# Fitting a nanobody to a YfiR family protein

How can a binder cover nonpolar side chains while also satisfying the charged groups among them? That is the problem at this largely helical site on a YfiR family protein from a Bacteroidota bacterium. Every structure here, and every gain or loss in binding, is a computational estimate rather than a measurement.

Target sequence: MKKLNYLLLSIVLMVLCIGNTQAQSDFRMQSVFIYNFTRLIAWPADYQSGDFIIAVYGNSGMSQEIEEMARTKRAGNQSIVAANFSSVEDISKCHILYIPSNQSRRISEIVAALKAKNINALVITDSRNAINNGSVINFTIVDNRHRFELSQDNARAMGLNPGGEIARLAILTD

Starting nanobody: QVQLVESGGGLVQPGRSLRLSCAASGYIFEFNDMAWYRQAPGKQRELVASISFTGSTKYADSVKGRFTISRDNGKNTVYLQMNSLKPEDTAVYYCNVEFYDYWGQGTQVTVSS

A model of the two together, with the target as the first chain:
């Protein structure tokens, strides 16, 4: 009886550890895509000097991955800086804004704020129906593989030029 | 999780060729920049060649014109073709996924007469 209880507890602890590692592993894999987007999308000329700012809205495990990218990688000649916005009022100039799934109800509001502030940001999401709410790139899983949707219309509405290379890699929504 | 398995090392005479392979498993191979490094005894690990996810390559000066890095995204494999091998090329060769800073266990290349 006691040996069985210890075995069951051990199994539960191993399952919990495996689950937590997989969630952060998904953010780590998505961060490779984000890094590659810095090399595949053209920003306006006034975004091509100074820091390259990658921001996360709200709280997400993605923040840790962006902070690591900022320490170890560059966007061409630009230093990468991680930023975080806790509210729509706090949003300021950034090149990329990641909106986590727990903020999916605010996507339209955030996109409208970016446009009102004339911020040319690549909006990246990880939630259902996000493209229809104004997201440019939305992470998804197809056949157990990480993929992404791209709206070329939404990219152009944000003042960005998606190149042919990113379009060939994407699931095009328009 | 990315896992890297190098193969193709061995003992060869100067002037001969070897082809190293690195099979990657796990995540999205085709979206990652890949590299080969080498480490000779008592020396620091040094970059030999790298290939970006779009196919752009870079080489150390000591191997330019002799070594060629390539990738096959369909097989999740990166290759290092090493021609005109010299004793100075003797080292353990490591495959690397640059974004994650993941390393294989290495394959020994020994060039001796």
């Amino acid at each position: 009886m006691k040996k069985l209880n210890y075995l069951l507890l051990s199994i539960v602890l191993m399952v919990l550890c495996i689950g937590n590692t997989q969630a952060q592993s998904d953010f780590r894999m998505q961060s490779v895509f984000i890094y590659n987007f810095t090399r595949l999308i053209a920003w306006p000329a006034d975004y091509q000097s100074g820091d390259f700012i990658i921001a996360v809205y709200g709280n997400s495990g993605m923040s840790q991955e962006i902070e690591e990218m900022a320490r170890t990688k560059r966007a061409g000649n630009q230093s990468i800086v991680a930023a975080n916005f806790s509210s729509v009022e706090d949003i300021s100039k950034c090149h990329i804004l990641y909106i986590p799934s727990n903020q999916s109800r605010r996507i339209s509001e955030i996109v409208a704020a970016l446009k009102a502030k004339n911020i040319n940001a690549l909006v990246i999401t990880d939630s259902r129906n996000a493209i229809n709410n104004g997201s440019v790139i939305n992470f998804t899983i197809v056949d157990n593989r990480h993929r992404f949707e791209l709206s070329q219309d939404n990219a152009r509405a944000m003042g960005l030029n998606p190149g042919g290379e990113i379009a060939r890699l994407a699931i095009l929504t328009d | 999780q990315v896992q890297l398995v190098e193969s193709g090392g061995g003992l060869v005479q100067p002037g001969r060729s070897l082809r190293l392979s690195c099979a990657a498993s796990g995540y999205i191979f085709e979206f990652n920049d890949m590299a080969w490094y080498r480490q000779a005894p008592g020396k620091q690990r040094e970059l030999v060649a790298s290939i970006s996810f779009t196919g752009s390559t870079k080489y150390a000066d000591s191997v330019k014109g002799r070594f060629t890095i390539s990738r096959d995204n369909g097989k999740n494999t990166v290759y290092l073709q090493m021609n005109s091998l010299k004793p100075e090329d003797t080292a353990v060769y490591y495959c690397n996924v640059e974004f994650y800073d993941y390393w294989g266990q290495g394959t020994q290349v020994t060039v001796s007469s």

Numbering is sequential along each chain and follows no antibody scheme. All substitutions are in the nanobody, whose binding loops are CDR1, CDR2 and CDR3. Each candidate is made from, and compared with, the parent sequence: the best design so far.

## 1. F53W+Y100L+Y102V

F53 in CDR2 rests against target N36, R39 and L40. In CDR3, Y100 lies against target R28 and V32, while Y102 grazes that same arginine. Does F53W+Y100L+Y102V reduce affinity?

Yes, predicted affinity falls sharply. No reliable binding pose emerges, and the three substitutions' effects cannot be separated.

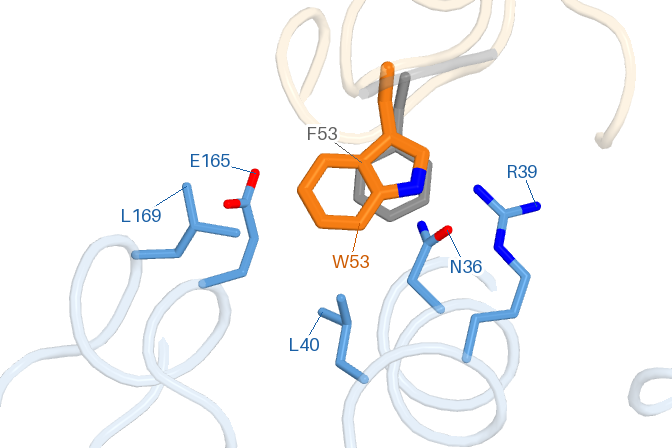
F53W beside target N36, R39, L40, E165 and L169, with the old side chain gray, the new one orange and target residues blue. Each close-up shows one of several predicted models, with close polar atoms joined by dashes; the text goes by what most predictions agree on, which may be fewer bonds.

## 2. D33T

D33 in CDR1 forms a salt bridge with target R39. How does D33T affect binding?

Modelled binding is severely impaired, and the nanobody's placement becomes uncertain. Threonine is neutral, so the likely cause is an uncompensated loss of the charge pair.

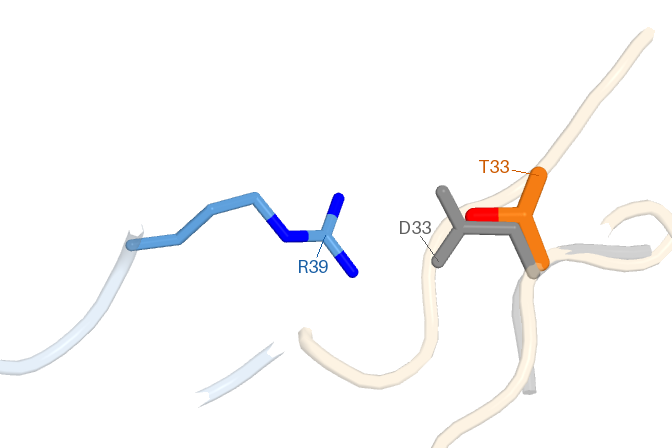
D33T, laid onto the parent's pose, beside target R39.

## 3. F99L

F99 in CDR3 nestles among target S31, V32, Y35, M69 and K73. Would one expect F99L to bind less well than the parent sequence?

Yes, much weaker binding is expected, with no dependable pose. Leucine is still hydrophobic, but probably cannot cover the surface that a flat ring does.

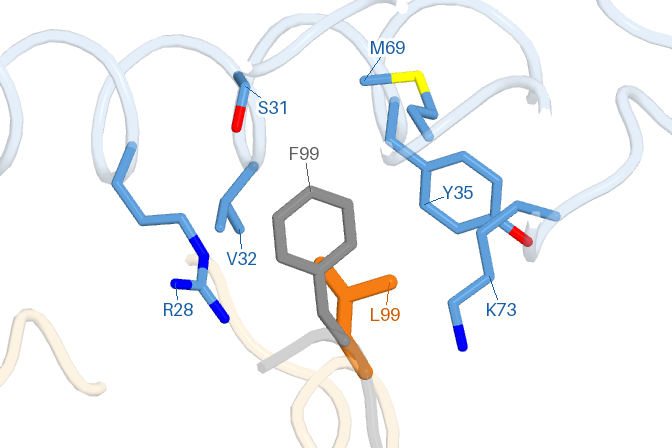
F99L among target R28, S31, V32, Y35, M69 and K73.

## 4. F53S

The binder's F53 ring meets target N36, R39 and L40. Does F53S enhance binding?

No, it greatly reduces predicted binding, and the complex is poorly defined. Small, polar serine presumably gives up the packing against the target's leucine and arginine stem.

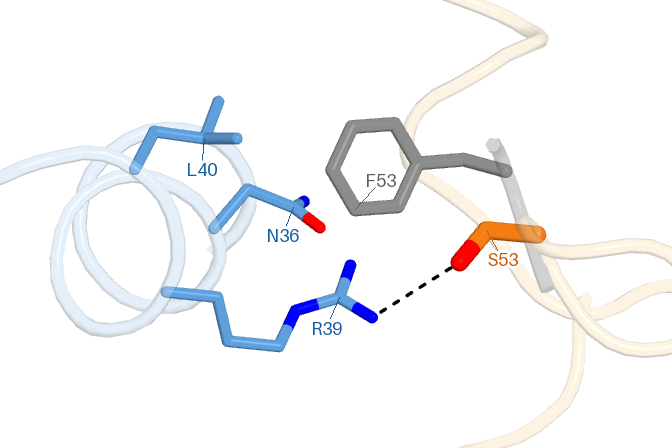
F53S beside target N36, R39 and L40.

## 5. F53W

Here tryptophan alone replaces the ring that touches target N36, R39 and L40. Is F53W deleterious?

Yes, it is predicted to be strongly deleterious, leaving no convincing pose. Aromatic character is apparently insufficient, and the larger indole may fit poorly. This substitution could account for the first candidate's result, though that does not clear its companions.

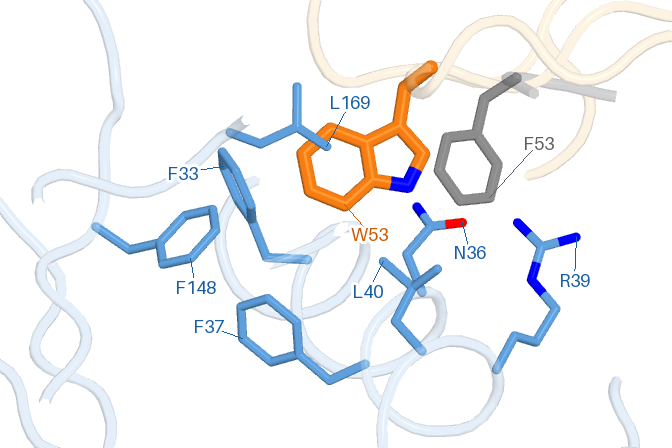
F53W with target F33, N36, F37, R39, L40, F148 and L169.

## 6. F99S

The binder's F99 spans target S31, V32, Y35, M69 and K73. Does F99S improve affinity?

No, computed affinity drops steeply, and the nanobody cannot be placed reliably. Serine probably leaves most of this broad patch uncovered.

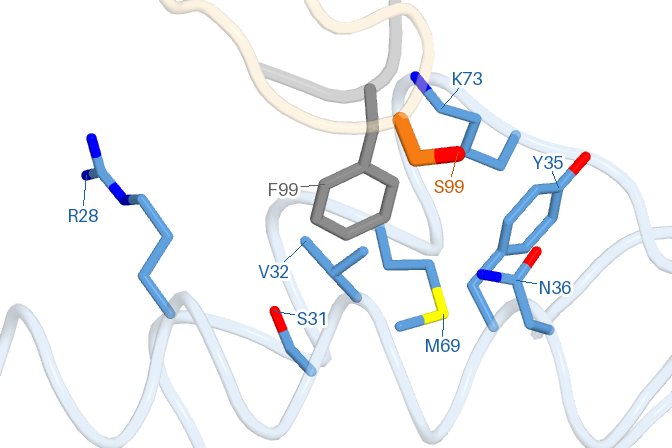
F99S among target R28, S31, V32, Y35, N36, M69 and K73.

## 7. T54R

T54 in CDR2 only brushes target E165. Does T54R lower affinity?

Yes, predicted affinity decreases greatly, with no trustworthy pose. Although arginine could in principle pair with the glutamate, its long side chain may lack room here.

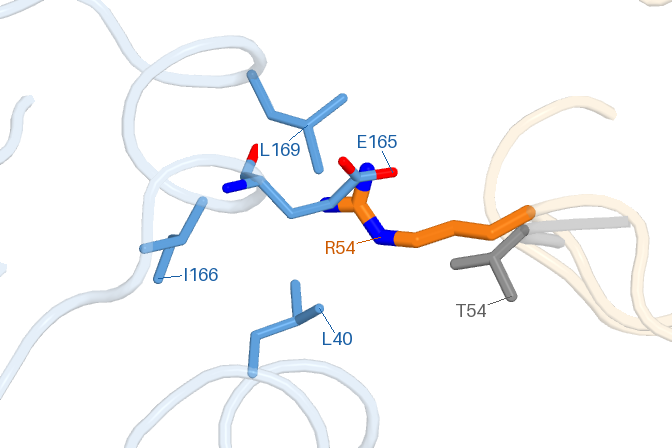
T54R, laid onto the parent's pose, near target L40, E165, I166 and L169.

## 8. F99D

The binder's F99 touches the target's positively charged K73 as well as its S31, V32, Y35 and M69. What is the outcome of F99D?

Predicted binding is badly impaired, and no clear arrangement emerges. Any attraction to the lysine is probably outweighed by losing the ring and stripping water from a carboxylate.

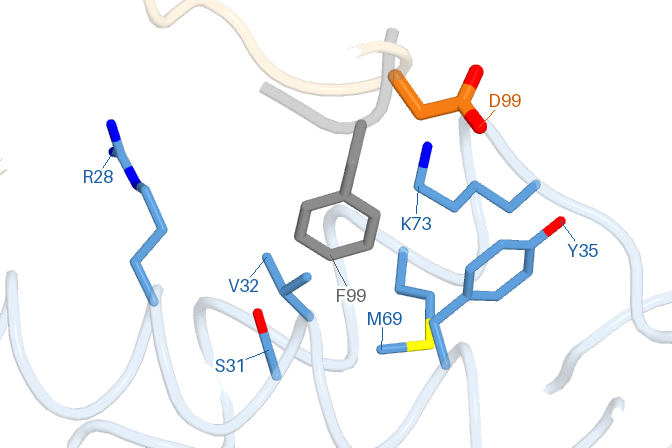
F99D among target R28, S31, V32, Y35, M69 and K73.

## 9. F99K

Lysine now replaces the same ring amid target S31, V32, Y35, M69 and K73. Should F99K bind less well than the parent sequence?

Yes, far weaker binding is expected, again without a settled pose. Repulsion from target K73 may contribute, but the losses with leucine, serine and aspartate suggest that the missing ring is the common cause.

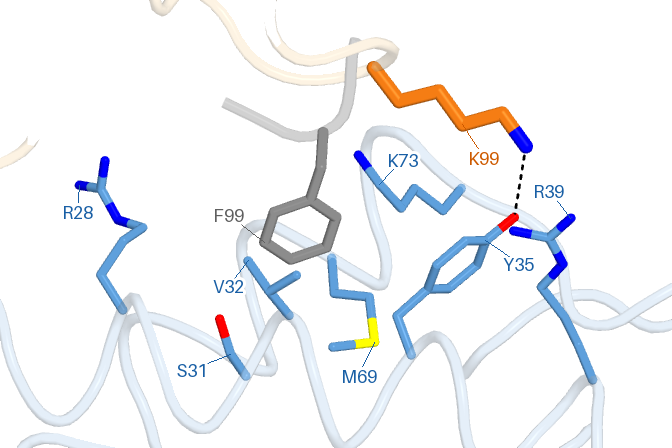
F99K among target R28, S31, V32, Y35, R39, M69 and K73.

## 10. Y100D

Y100 in CDR3 leans on target R28 and V32. Does Y100D strengthen binding?

No, it reduces modelled binding. A pose survives, but the aspartate only skims target R28 and K73. A complementary charge apparently cannot replace the tyrosine's contact.

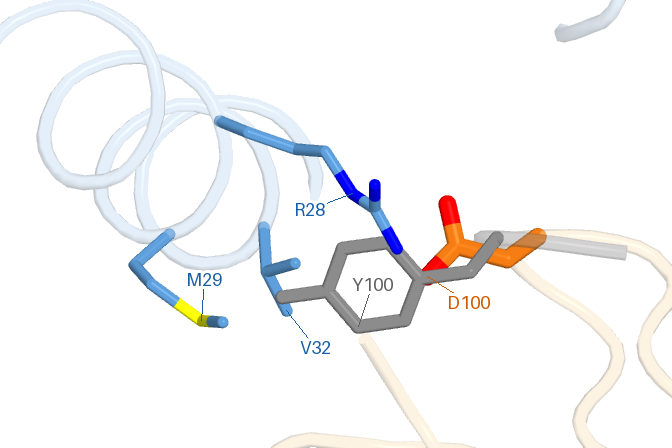
Y100D beside target R28, M29 and V32.

## 11. F53V

The binder's F53 covers target N36, R39 and L40. Is F53V harmful to binding?

Yes, the predicted harm is large, and the pose is unresolved. Valine is nonpolar but probably too short. Together with serine and tryptophan, it suggests that this pose needs phenylalanine's particular size and shape.

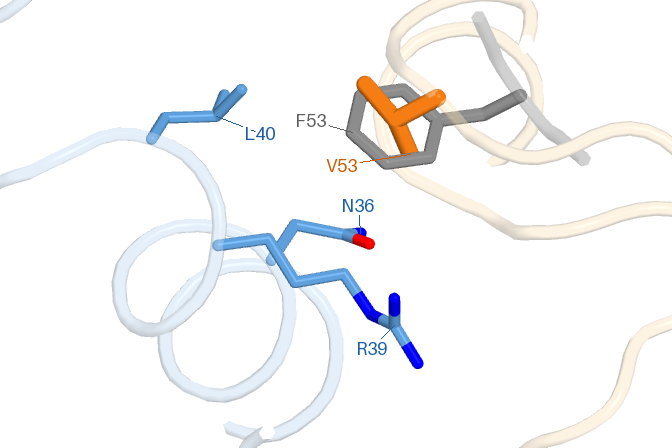
F53V beside target N36, R39 and L40.

## 12. Y27R+F53D+Y100H

Y27 in CDR1 touches target M29; the binder's F53 meets target N36, R39 and L40; and its Y100 meets target R28 and V32. Can Y27R+F53D+Y100H improve affinity?

No, computed affinity falls heavily, with no credible pose. Losing F53 is a plausible cause given the earlier results, but all three loops change at once.

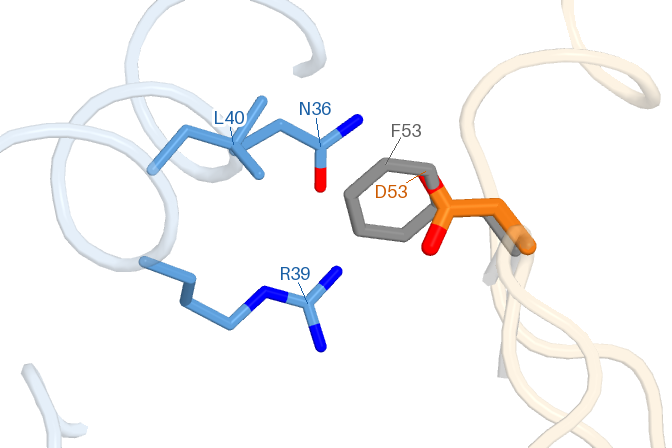
F53D, laid onto the parent's pose, beside target N36, R39 and L40.

## 13. S52F

S52 in CDR2 makes no consistent contact with the target. Does S52F reduce affinity?

No, predicted affinity increases, and this candidate becomes the parent sequence. The new F52 also lacks a consistent contact, and the binder's Y27 loses its packing against target M29, so the contacts do not explain the gain.

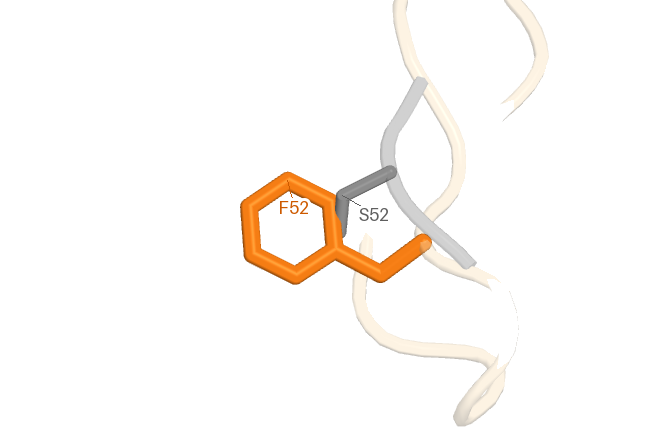
S52F, with no target residue close enough to be drawn.

## 14. E30Y+D33L+E98D

In CDR1, E30 forms a salt bridge with target R145, and D33 forms one with target R39. E98 in CDR3 holds target K73 through a salt bridge and a backbone hydrogen bond. How does E30Y+D33L+E98D affect binding?

Modelled binding improves, and all three substitutions join S52F in the parent sequence.

The pose shifts. Y30 lies against target M29 and F33 and hydrogen-bonds to the backbone of target H146. L33 merely grazes target R39, but D98 now forms a salt bridge with that arginine. D98 also packs against and hydrogen-bonds to target Y35, keeping the backbone bond with target K73.

Elsewhere, the binder's F31 gains packing against target N36 and F37, and its F52 reaches target N36. Its I28 leaves target M29, and its F53 leaves target N36 and L40. Handing the arginine to D98 may explain why D33 is dispensable here but not in D33T, although no single substitution can be credited.

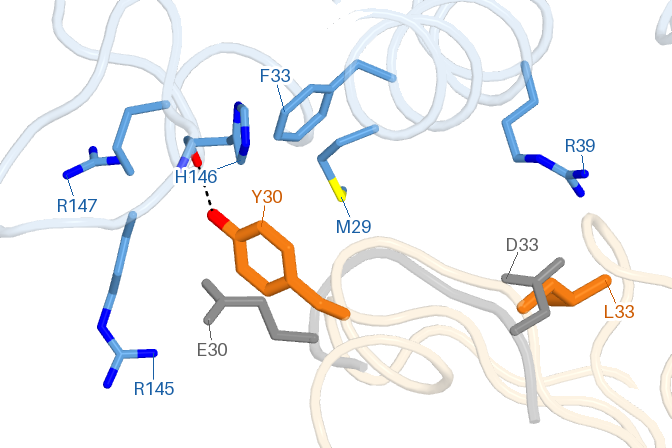
E30Y+D33L with target M29, F33, R39, R145, H146 and R147.

## 15. Y30R+F31D+S56D

In CDR1, Y30 engages target M29, F33 and H146, while F31 sits among target F33, N36, F37, F148 and L169. S56 in CDR2 hydrogen-bonds to target E165. Would one anticipate weaker binding from Y30R+F31D+S56D?

Yes, weaker binding is predicted, in a different pose. D31 touches target Y35 and pairs with target R39 and K73, D56 pairs with target R28, and R30 sits near the like charge of target R39. The new salt bridges apparently cannot repay the lost aromatic packing and added repulsion.

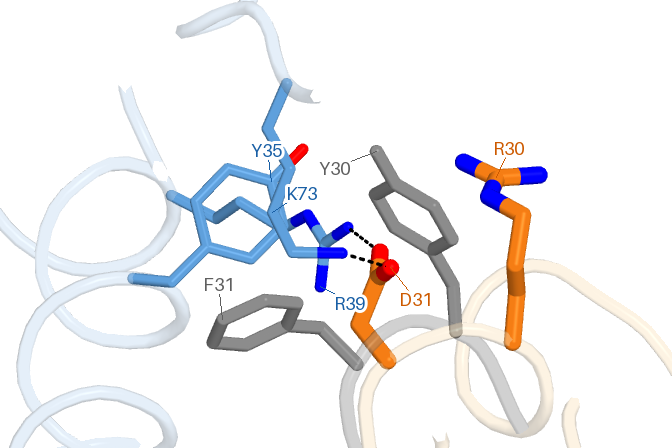
Y30R+F31D near target Y35, R39 and K73, with the old binder laid onto the new pose.

## 16. Y100F

The binder's Y100 still rests on target R28 and V32. Does Y100F, which removes only the hydroxyl, enhance binding?

No, it reduces predicted binding. F100 touches the same target residues, so the hydroxyl seems to matter in a way the contacts do not reveal.

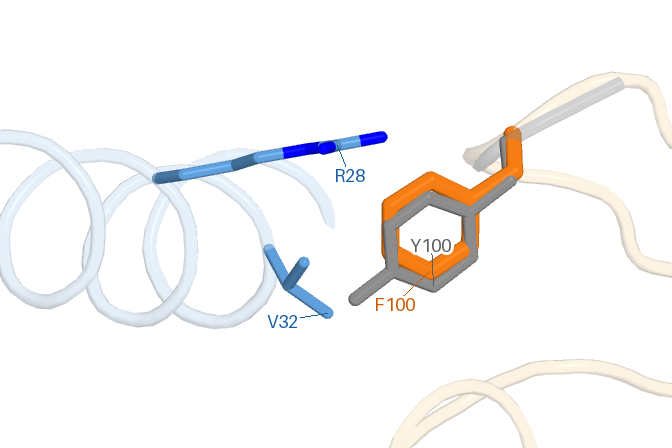
Y100F beside target R28 and V32.

## 17. F52L

In the parent sequence, F52 now presses against target N36 and L40. Is F52L deleterious?

Yes, the computed loss is large. L52 contacts target R39 instead, and the binder's Y27 replaces its Y30 against target M29. The ring may help hold an arrangement that also benefits CDR1.

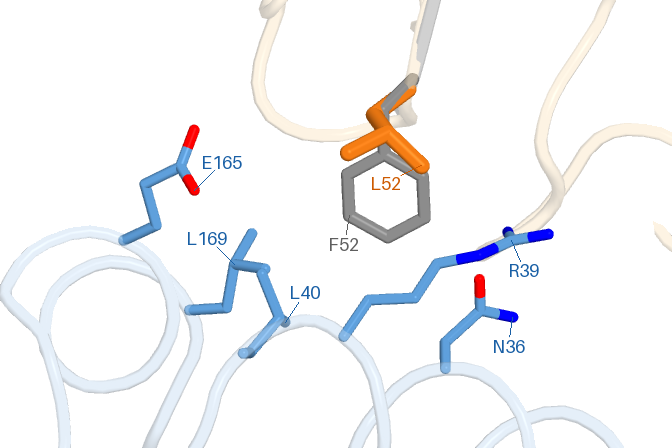
F52L with target N36, R39, L40, E165 and L169.

## 18. T54S

The binder's T54 now hydrogen-bonds to target E165 and packs against both it and target L169. Does T54S improve affinity?

Yes, predicted affinity improves, and the substitution is kept. S54 makes the same contacts, so they do not explain the gain. Removing a methyl group may ease crowding, which would also fit the poor result with arginine.

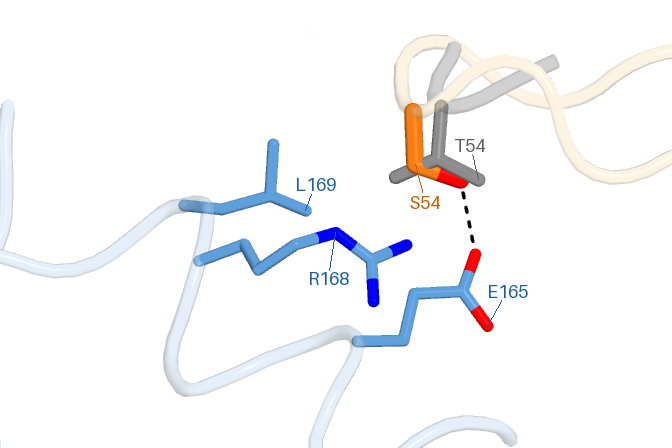
T54S beside target E165, R168 and L169.

## What this target wants from a binder

The best design carries E30Y+D33L+S52F+T54S+E98D. Its interface is modelled with confidence, and it is predicted to bind far better than the starting nanobody.

Final sequence: QVQLVESGGGLVQPGRSLRLSCAASGYIFYFNLMAWYRQAPGKQRELVASIFFSGSTKYADSVKGRFTISRDNGKNTVYLQMNSLKPEDTAVYYCNVDFYDYWGQGTQVTVSS

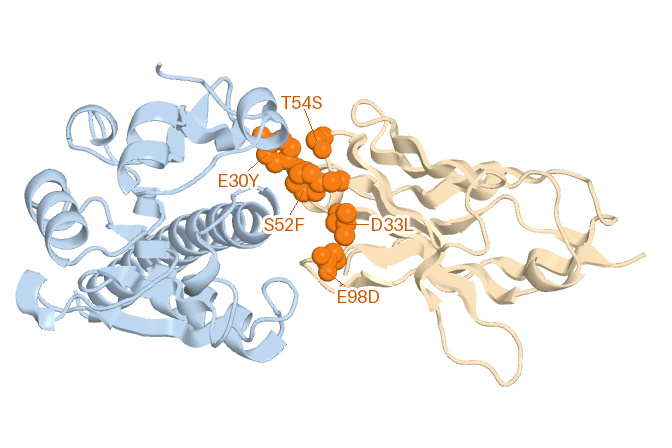
The final complex, with the target pale blue, the binder pale orange and side chains that differ from the start as orange spheres.

The predictions favor aromatic side chains on all three loops. In CDR1, Y30 covers target M29, F33 and H146, and F31 sits among target F33, N36, F37, F148 and L169. In CDR2, F52 meets target N36 and L40. In CDR3, F99 lies against target S31, V32 and Y35, and Y100 against target R28.

Around these rings, they favor short polar side chains: the hydroxyls of S54 and S56 for target E165, and the carboxylate of D98 for target Y35, R39 and K73. With that acid present, the binder's nonpolar L33 can rest against target R39.

They disfavor leucine at binder position 52, arginine at 54, aliphatic, polar or charged replacements for F99, and loss of the Y100 hydroxyl. Every replacement tried for the binder's F53 also fares badly, though all precede the shift in pose. More broadly, the predictions argue against leaving target R39 without an acidic partner, and against trading a well-packed ring for a charge merely because an opposite charge lies nearby.